# Designing a minibinder against CheW

The target is the chemotaxis protein CheW from Pseudomonadota: MQALPQAPAQYLTFTLGGETYAVGILAVKEIIEYAGLTPVPMMPEAIRGVINLRGAVVPVMDLAARFGRQASEITKRTCIVIVEVVQGHTGEHQVLGVMVDAVSAVLEIAAADIEPAPAFGARIRSDFIAGMGKVNGKFVILLDASQVLSVDEISALAAA

The starting design is a helical minibinder of 90 residues: SEEEREEIAELSAKLFRIAAEIYRDKGFTDEDLKRAVKEKGRILLEYIGELKDEELRERLVREFRETLEELDEEVAEELERDLEEVLRSQ

Modelled complex:
Amino acid sequence: MQALPQAPAQYLTFTLGGETYAVGILAVKEIIEYAGLTPVPMMPEAIRGVINLRGAVVPVMDLAARFGRQASEITKRTCIVIVEVVQGHTGEHQVLGVMVDAVSAVLEIAAADIEPAPAFGARIRSDFIAGMGKVNGKFVILLDASQVLSVDEISALAAA
Amino acid sequence: SEEEREEIAELSAKLFRIAAEIYRDKGFTDEDLKRAVKEKGRILLEYIGELKDEELRERLVREFRETLEELDEEVAEELERDLEEVLRSQ
Repeated sequence: MQALPQAPAQYLTFTLGGETYAVGILAVKEIIEYAGLTPVPMMPEAIRGVINLRGAVVPVMDLAARFGRQASEITKRTCIVIVEVVQGHTGEHQVLGVMVDAVSAVLEIAAADIEPAPAFGARIRSDFIAGMGKVNGKFVILLDASQVLSVDEISALAAA
Repeated sequence: SEEEREEIAELSAKLFRIAAEIYRDKGFTDEDLKRAVKEKGRILLEYIGELKDEELRERLVREFRETLEELDEEVAEELERDLEEVLRSQ
């Protein structure tokens, strides 16, 4: 029997379209200022371009577009969060950038303050939601990074 | 902007500290965590080297060294050398 994860409950929070989201801290490699992207033809709409990160080419996802919304507006607060996810089929690690409106904080959210994703009424796909964290009387959407950043799904959409 | 760099540096310091704590809690035996700790430490040092606010830089250097005290000798020595290199080029 697998116990509920008790551990880190450490999250990087960020804003997107006036809402607060979070990803588990272990998935985050670094945070960088937005300084432009190199557009790449034939990329899925959610992949806004690529960046050169210390010699590596890293695709950058516009998270608003991933959620089926208008592409994010670039401002002085715009950041790219570099995230590493594990491919379900291969076990390979993939590194992607996630464009967000602003980063906010690193927070600990106790397991007791995390509720399951709502059955319906969610404003994004429910498989993107790992849970709902209650912080200072407000809910923060805890994202399942591997689902949101699924390279296989994103690649399949580009092939269609 | 310098304000964004300061915010990112503070967040980077938290990322480094948390990664170090998890690596220590796993007994210094997880090679992926060991790599992640070294990567996050070096990234933090890049931001520290670019900060103009001396008080913030000194605080983050102090916190960096405190985190090193909780790491295994091999990793701590590597990161201390990297820190000394960054401070020398100030």

The site on CheW centers on a strand running from K29 to E33, preceded by the nonpolar residues I25 to V28. Nearby lie the strand residues Q10, C79, V103, A105 and V106, and the basic loop residues R54, K76 and R77. The binder meets this surface with its first two helices. All structures and binding outcomes here come from computer prediction, and none has been measured.

Each design adds mutations to the baseline, the best design so far. Mutations always refer to the binder.

1. Against the baseline, the E4D, L11A variant loses on predicted affinity. On helix 1, D4 trades an unfavorable approach to the target's E33 for a salt bridge with its R77. But the binder's L11 rested against the target's I31, V103 and A105, and alanine only grazes the surface. The lost nonpolar contact may outweigh the new charge pair. The starting design remains the baseline.

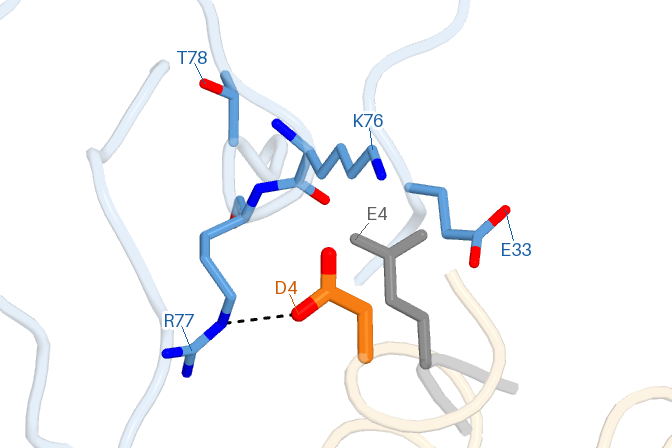
E4D near the target's E33, K76 and R77, with the old side chain gray, the new one orange and target residues blue. Only one of the repeated predictions is pictured each time, with dashes for its possible hydrogen bonds; the text counts only contacts that most of the models share.

2. Of the baseline and the S1E, L11F variant, the better predicted binder is the baseline, by far. The binder's S1, in the loop before helix 1, made a backbone hydrogen bond with the target's E33. The variant cannot be placed reliably, so its contacts are unknown. Phenylalanine may be too bulky for the leucine's spot, or E1 may repel the target's E33. Neither mutation is kept.

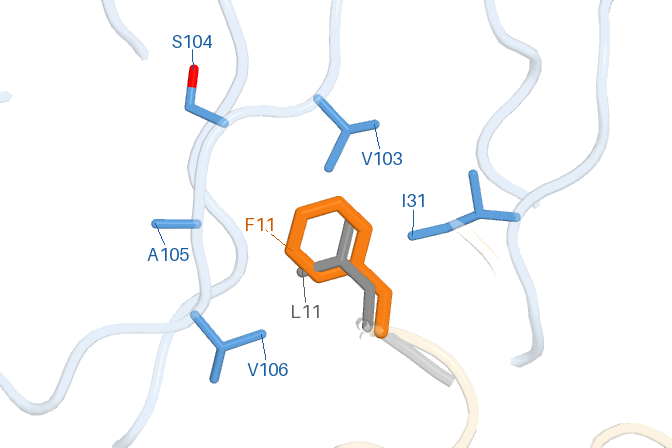
L11F beside the target's I31, V103, A105 and V106.

3. Here I43K with Y47W lowers predicted binding, and both are dropped. On helix 2, K43 keeps the isoleucine's contact with the target's E30 and adds a salt bridge to it. However, the binder's Y47 formed a hydrogen bond to the backbone of the target's I31, and tryptophan, lacking the hydroxyl, only brushes the strand. The bond from the binder's S1 also disappears. These lost bonds plausibly cost more than the salt bridge returns.

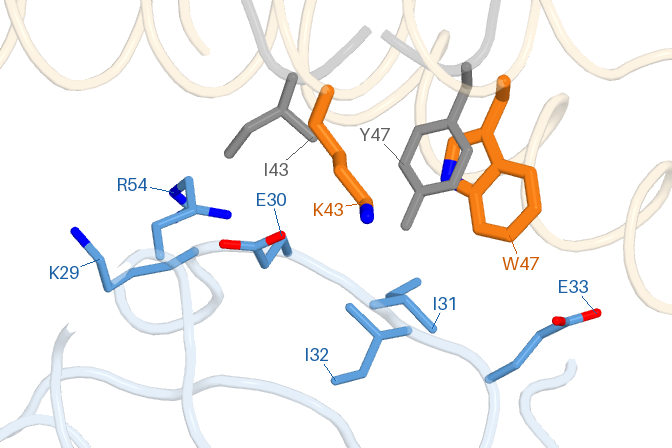
I43K and Y47W with the target's K29 to E33 and R54.

4. Checked in silico, K40R with E46R looks like an upgrade. On helix 2, the binder's K40 bonded to the backbone of the target's V28, and arginine, with its broader set of hydrogen bond donors, also reaches the backbone of L26. R46 gives up a salt bridge with the target's R54 and lies against it despite their like charges, while the binder's L15 loses touch with the target's I31. The added backbone bond is an appealing explanation, though either mutation could be responsible. Both enter the baseline, in whose model R40 also touches the target's K29 and R46 pairs with its E30.

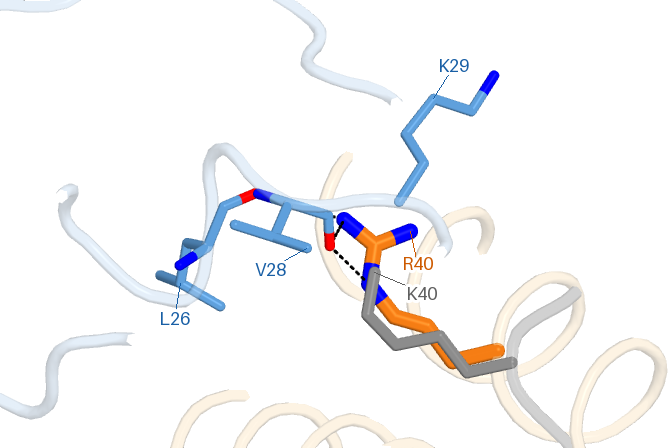
K40R beside the target's L26, V28 and K29.

5. E4M with E39D is predicted to be much stronger than the baseline. The binder's E4 sat close to the target's E33, acid against acid. Methionine is neutral and flexible, and settles against both E33 and R77 of the target. On helix 2, D39 preserves the glutamate's salt bridge to the target's K29. The visible change is at position 4, suggesting relieved repulsion and better packing, although M4 is not tested alone. Both mutations are carried forward.

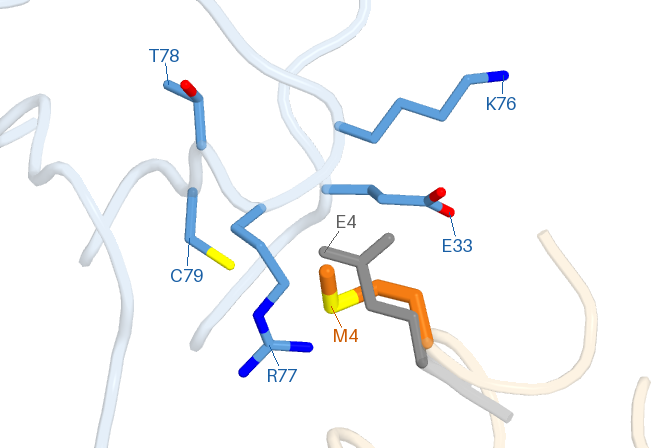
E4M among the target's E33, K76, R77 and C79.

6. Against the baseline, the R40Q, R81E variant loses heavily on predicted affinity. No dependable binding pose emerges. The binder's R81, on helix 4, had no consistent target contact, whereas R40 held the backbone of the target's L26 and V28. Suspicion falls on the shorter, neutral glutamine, but reversing the charge at 81 could also disturb the binder. The baseline stands.

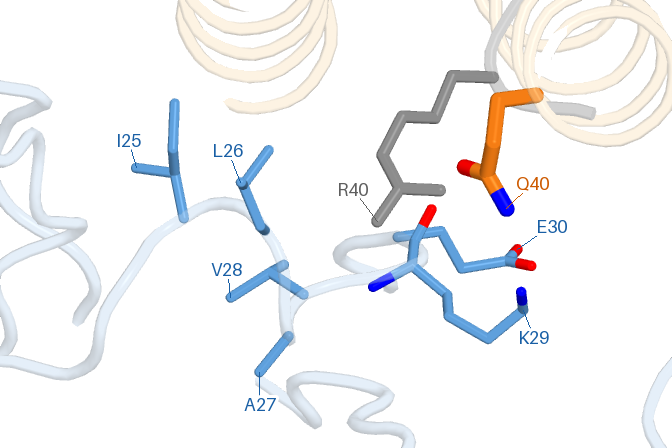
R40Q beside the target's I25 to E30.

7. Between the baseline and the I8Y, I43L variant, the prediction strongly favors the baseline. Yet Y8 on helix 1 touches the target's I31, I32 and E33 just as isoleucine did, and L43 still meets its E30. The contacts do not explain the loss, and both mutations are discarded.

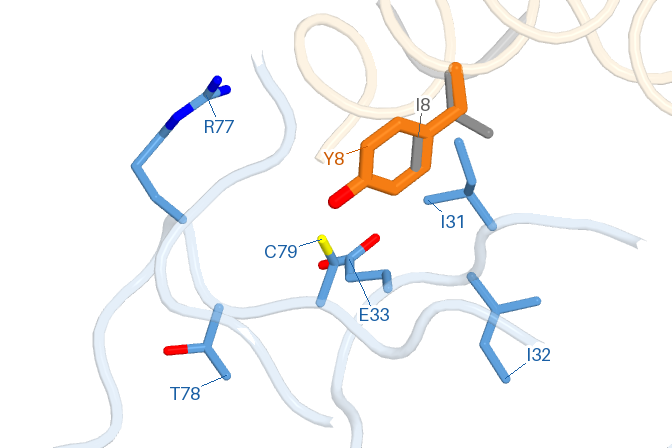
I8Y near the target's I31, I32, E33 and R77.

8. Here E7Q with L15F keeps predicted binding about steady. On helix 1, position 7 exchanges a salt bridge with the target's R77 for a hydrogen bond to its V103 backbone. F15 retains the leucine's contacts with the target's I25 and V28 and spreads to its L12, E30, I31 and V106. Elsewhere, the binder's M4 gains the target's C79, and its I8 loses the target's E33. Gains and losses may cancel, and the baseline is unchanged.

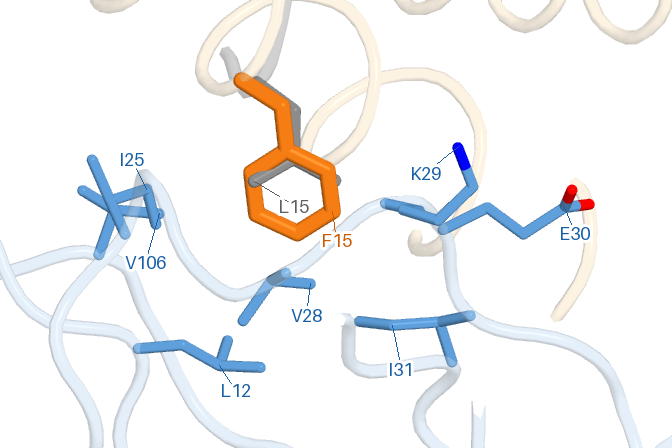
L15F among the target's L12, I25, V28, I31 and V106.

9. Checked in silico, M4R with E7K looks like a downgrade. R4 forms a salt bridge with the target's E33 and hydrogen bonds to the backbone of its K76 and T78. K7 turns to the target's V103 and S104. Both positions lose their contact with the target's R77, and added positive charge near that basic loop may offset the new bonds. M4 and E7 stay.

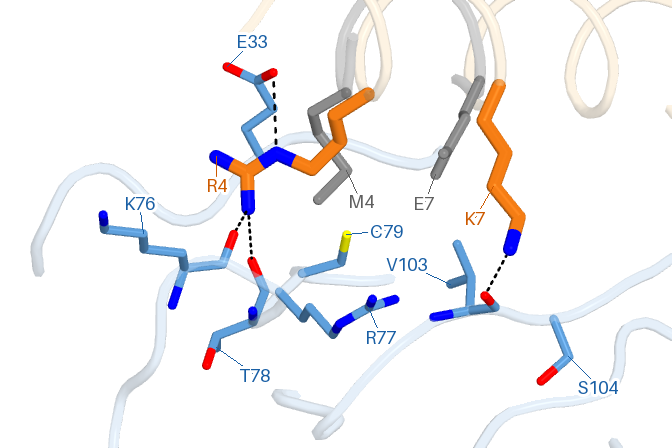
M4R and E7K with the target's E33, K76, R77, V103 and S104.

10. M4I with K14Y is predicted to be much weaker than the baseline. I4 touches the same target residues as methionine. On helix 1, Y14 keeps the lysine's contact with the target's V106 and adds a hydrogen bond to its Q10. Farther away, the binder's I18 loses the target's I25, and its L33 and R40 both lose the target's L26. One of the new side chains may shift the binder off this patch. Neither is kept.

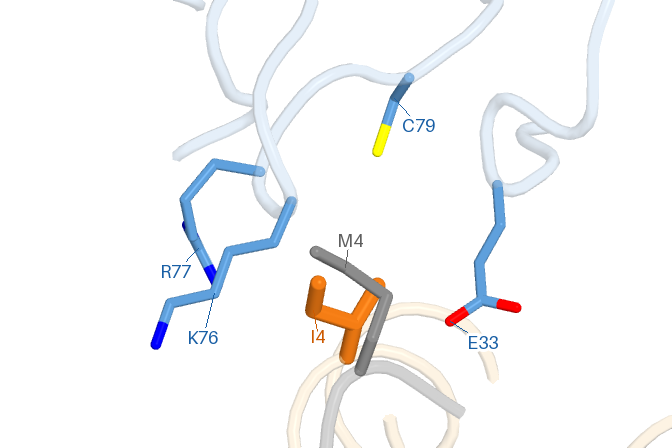
M4I near the target's E33, K76, R77 and C79.

11. Against the baseline, the R40I, R46D variant loses by a wide margin on predicted affinity. Its position on CheW is too uncertain to read contacts from. Isoleucine has no side chain donors to replace the bonds made by the binder's R40, and D46 puts an acid where arginine paired with the target's E30. Either could account for the result, and both arginines stay.

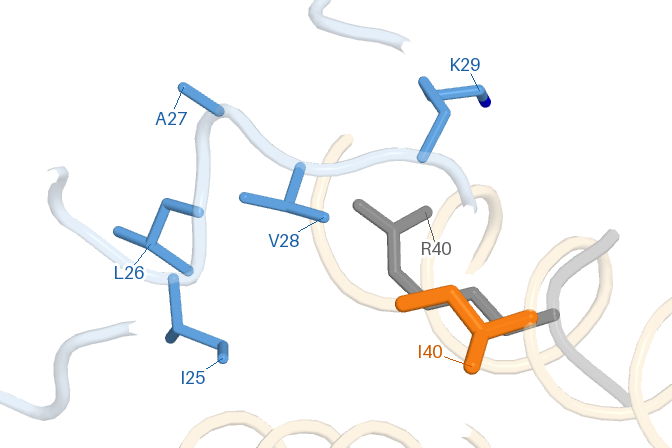
R40I beside the target's I25 to K29.

12. Of the baseline and the L33N, Y47D variant, the baseline is the better predicted binder. On helix 2, L33 covered the target's L26, and Y47 bonded to the target's I31 backbone. Neither small, polar replacement keeps a lasting contact, and the binder's R46 also leaves the target's R54. The loss of reach and nonpolar surface probably matters, and the mutations are dropped.

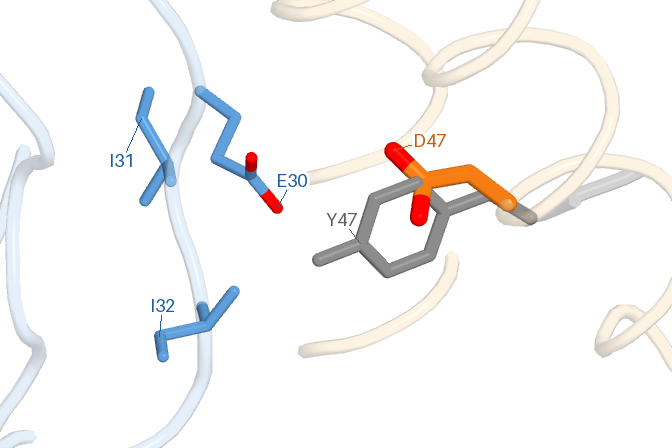
Y47D near the target's E30, I31 and I32.

13. Here R40Y with R46Y sharply lowers predicted binding. Y40 still bonds to the target's backbone, at I25 and V28 instead of L26 and V28. Y46 makes no stable contact, giving up the target's E30 and R54, and the binder's L15 shifts from the target's V28 to its V106. Backbone bonding at position 40 is evidently not enough, so its geometry or the arginines' charge may count too. The baseline is retained.

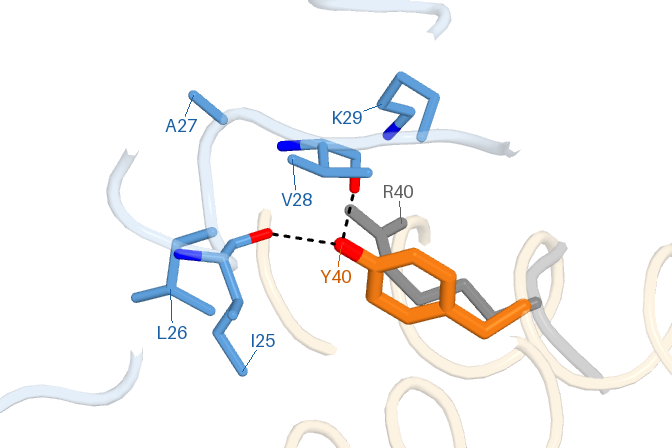
R40Y beside the target's I25 to K29.

14. Checked in silico, R5F with D39I looks like a wash. Position 5 on helix 1 only skims the target's E33 with either side chain. I39 replaces the salt bridge to the target's K29 with simple packing against that lysine, which suggests that the charge pair is dispensable. With no clear gain, neither mutation is adopted.

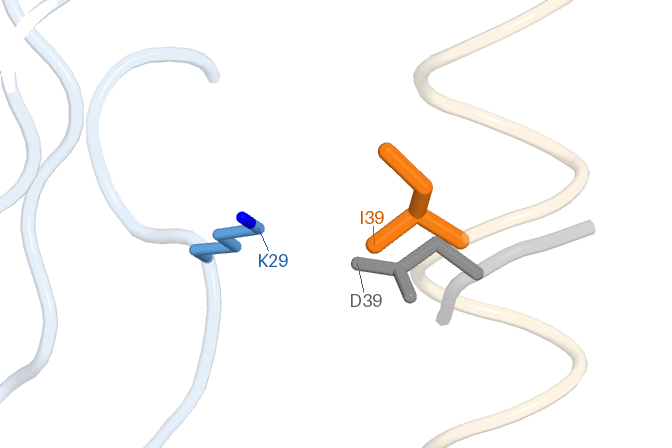
D39I next to the target's K29.

15. I8N with I18L is predicted to be far weaker than the baseline. N8 trades broad contact with the target's I31 to E33 for a hydrogen bond to the I31 backbone. L18 keeps the target's Q10 but moves from its I25 to its V106. The binder's M4 and E7 both lose the target's R77, and its L11 loses the target's V103. Helix 1 appears to sit less well, and both mutations are dropped.

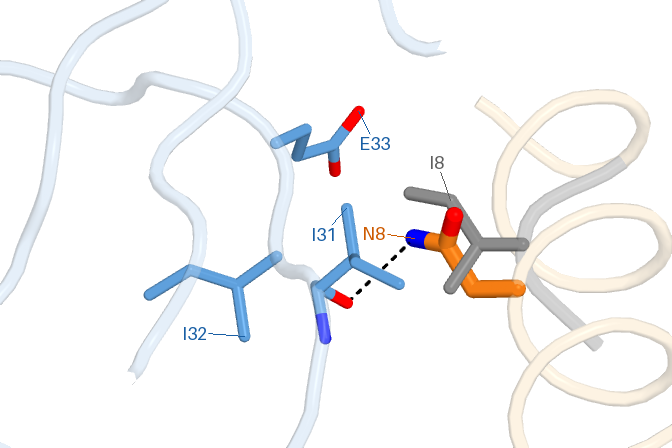
I8N beside the target's I31, I32 and E33.

The best overall is design 5, which carries E4M, E39D, K40R and E46R. It is predicted to bind far better than the starting design, with a confidently modelled interface: SEEMREEIAELSAKLFRIAAEIYRDKGFTDEDLKRAVKDRGRILLRYIGELKDEELRERLVREFRETLEELDEEVAEELERDLEEVLRSQ

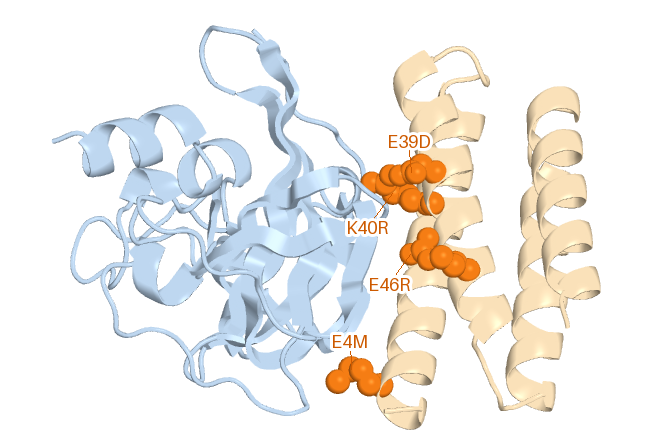
The final complex, with the target pale blue, the binder pale orange and side chains that differ from the start as orange spheres.

What does CheW want from a binder? Since the mutations come in pairs, preferences at single positions are inferences. On helix 1, the predictions favor an aliphatic face of I8, L11, L15 and I18 over the target's I25, V28, I31, I32, V103 and A105, with some room for an aromatic ring at 15. They favor flexible, neutral methionine at binder position 4, against the target's E33 and R77, and an acid at 7 can pair with that arginine.

On helix 2, the predictions favor R40 and Y47 as hydrogen bond partners for the target's backbone, R46 near its E30 and R54, and leucine at 33 over its L26. Binder positions 5 and 39 appear tolerant. The predictions argue against replacing R40 or Y47, changing the size or polarity of I8 and L11, making both 4 and 7 basic, and giving up existing packing or backbone bonds for a new salt bridge.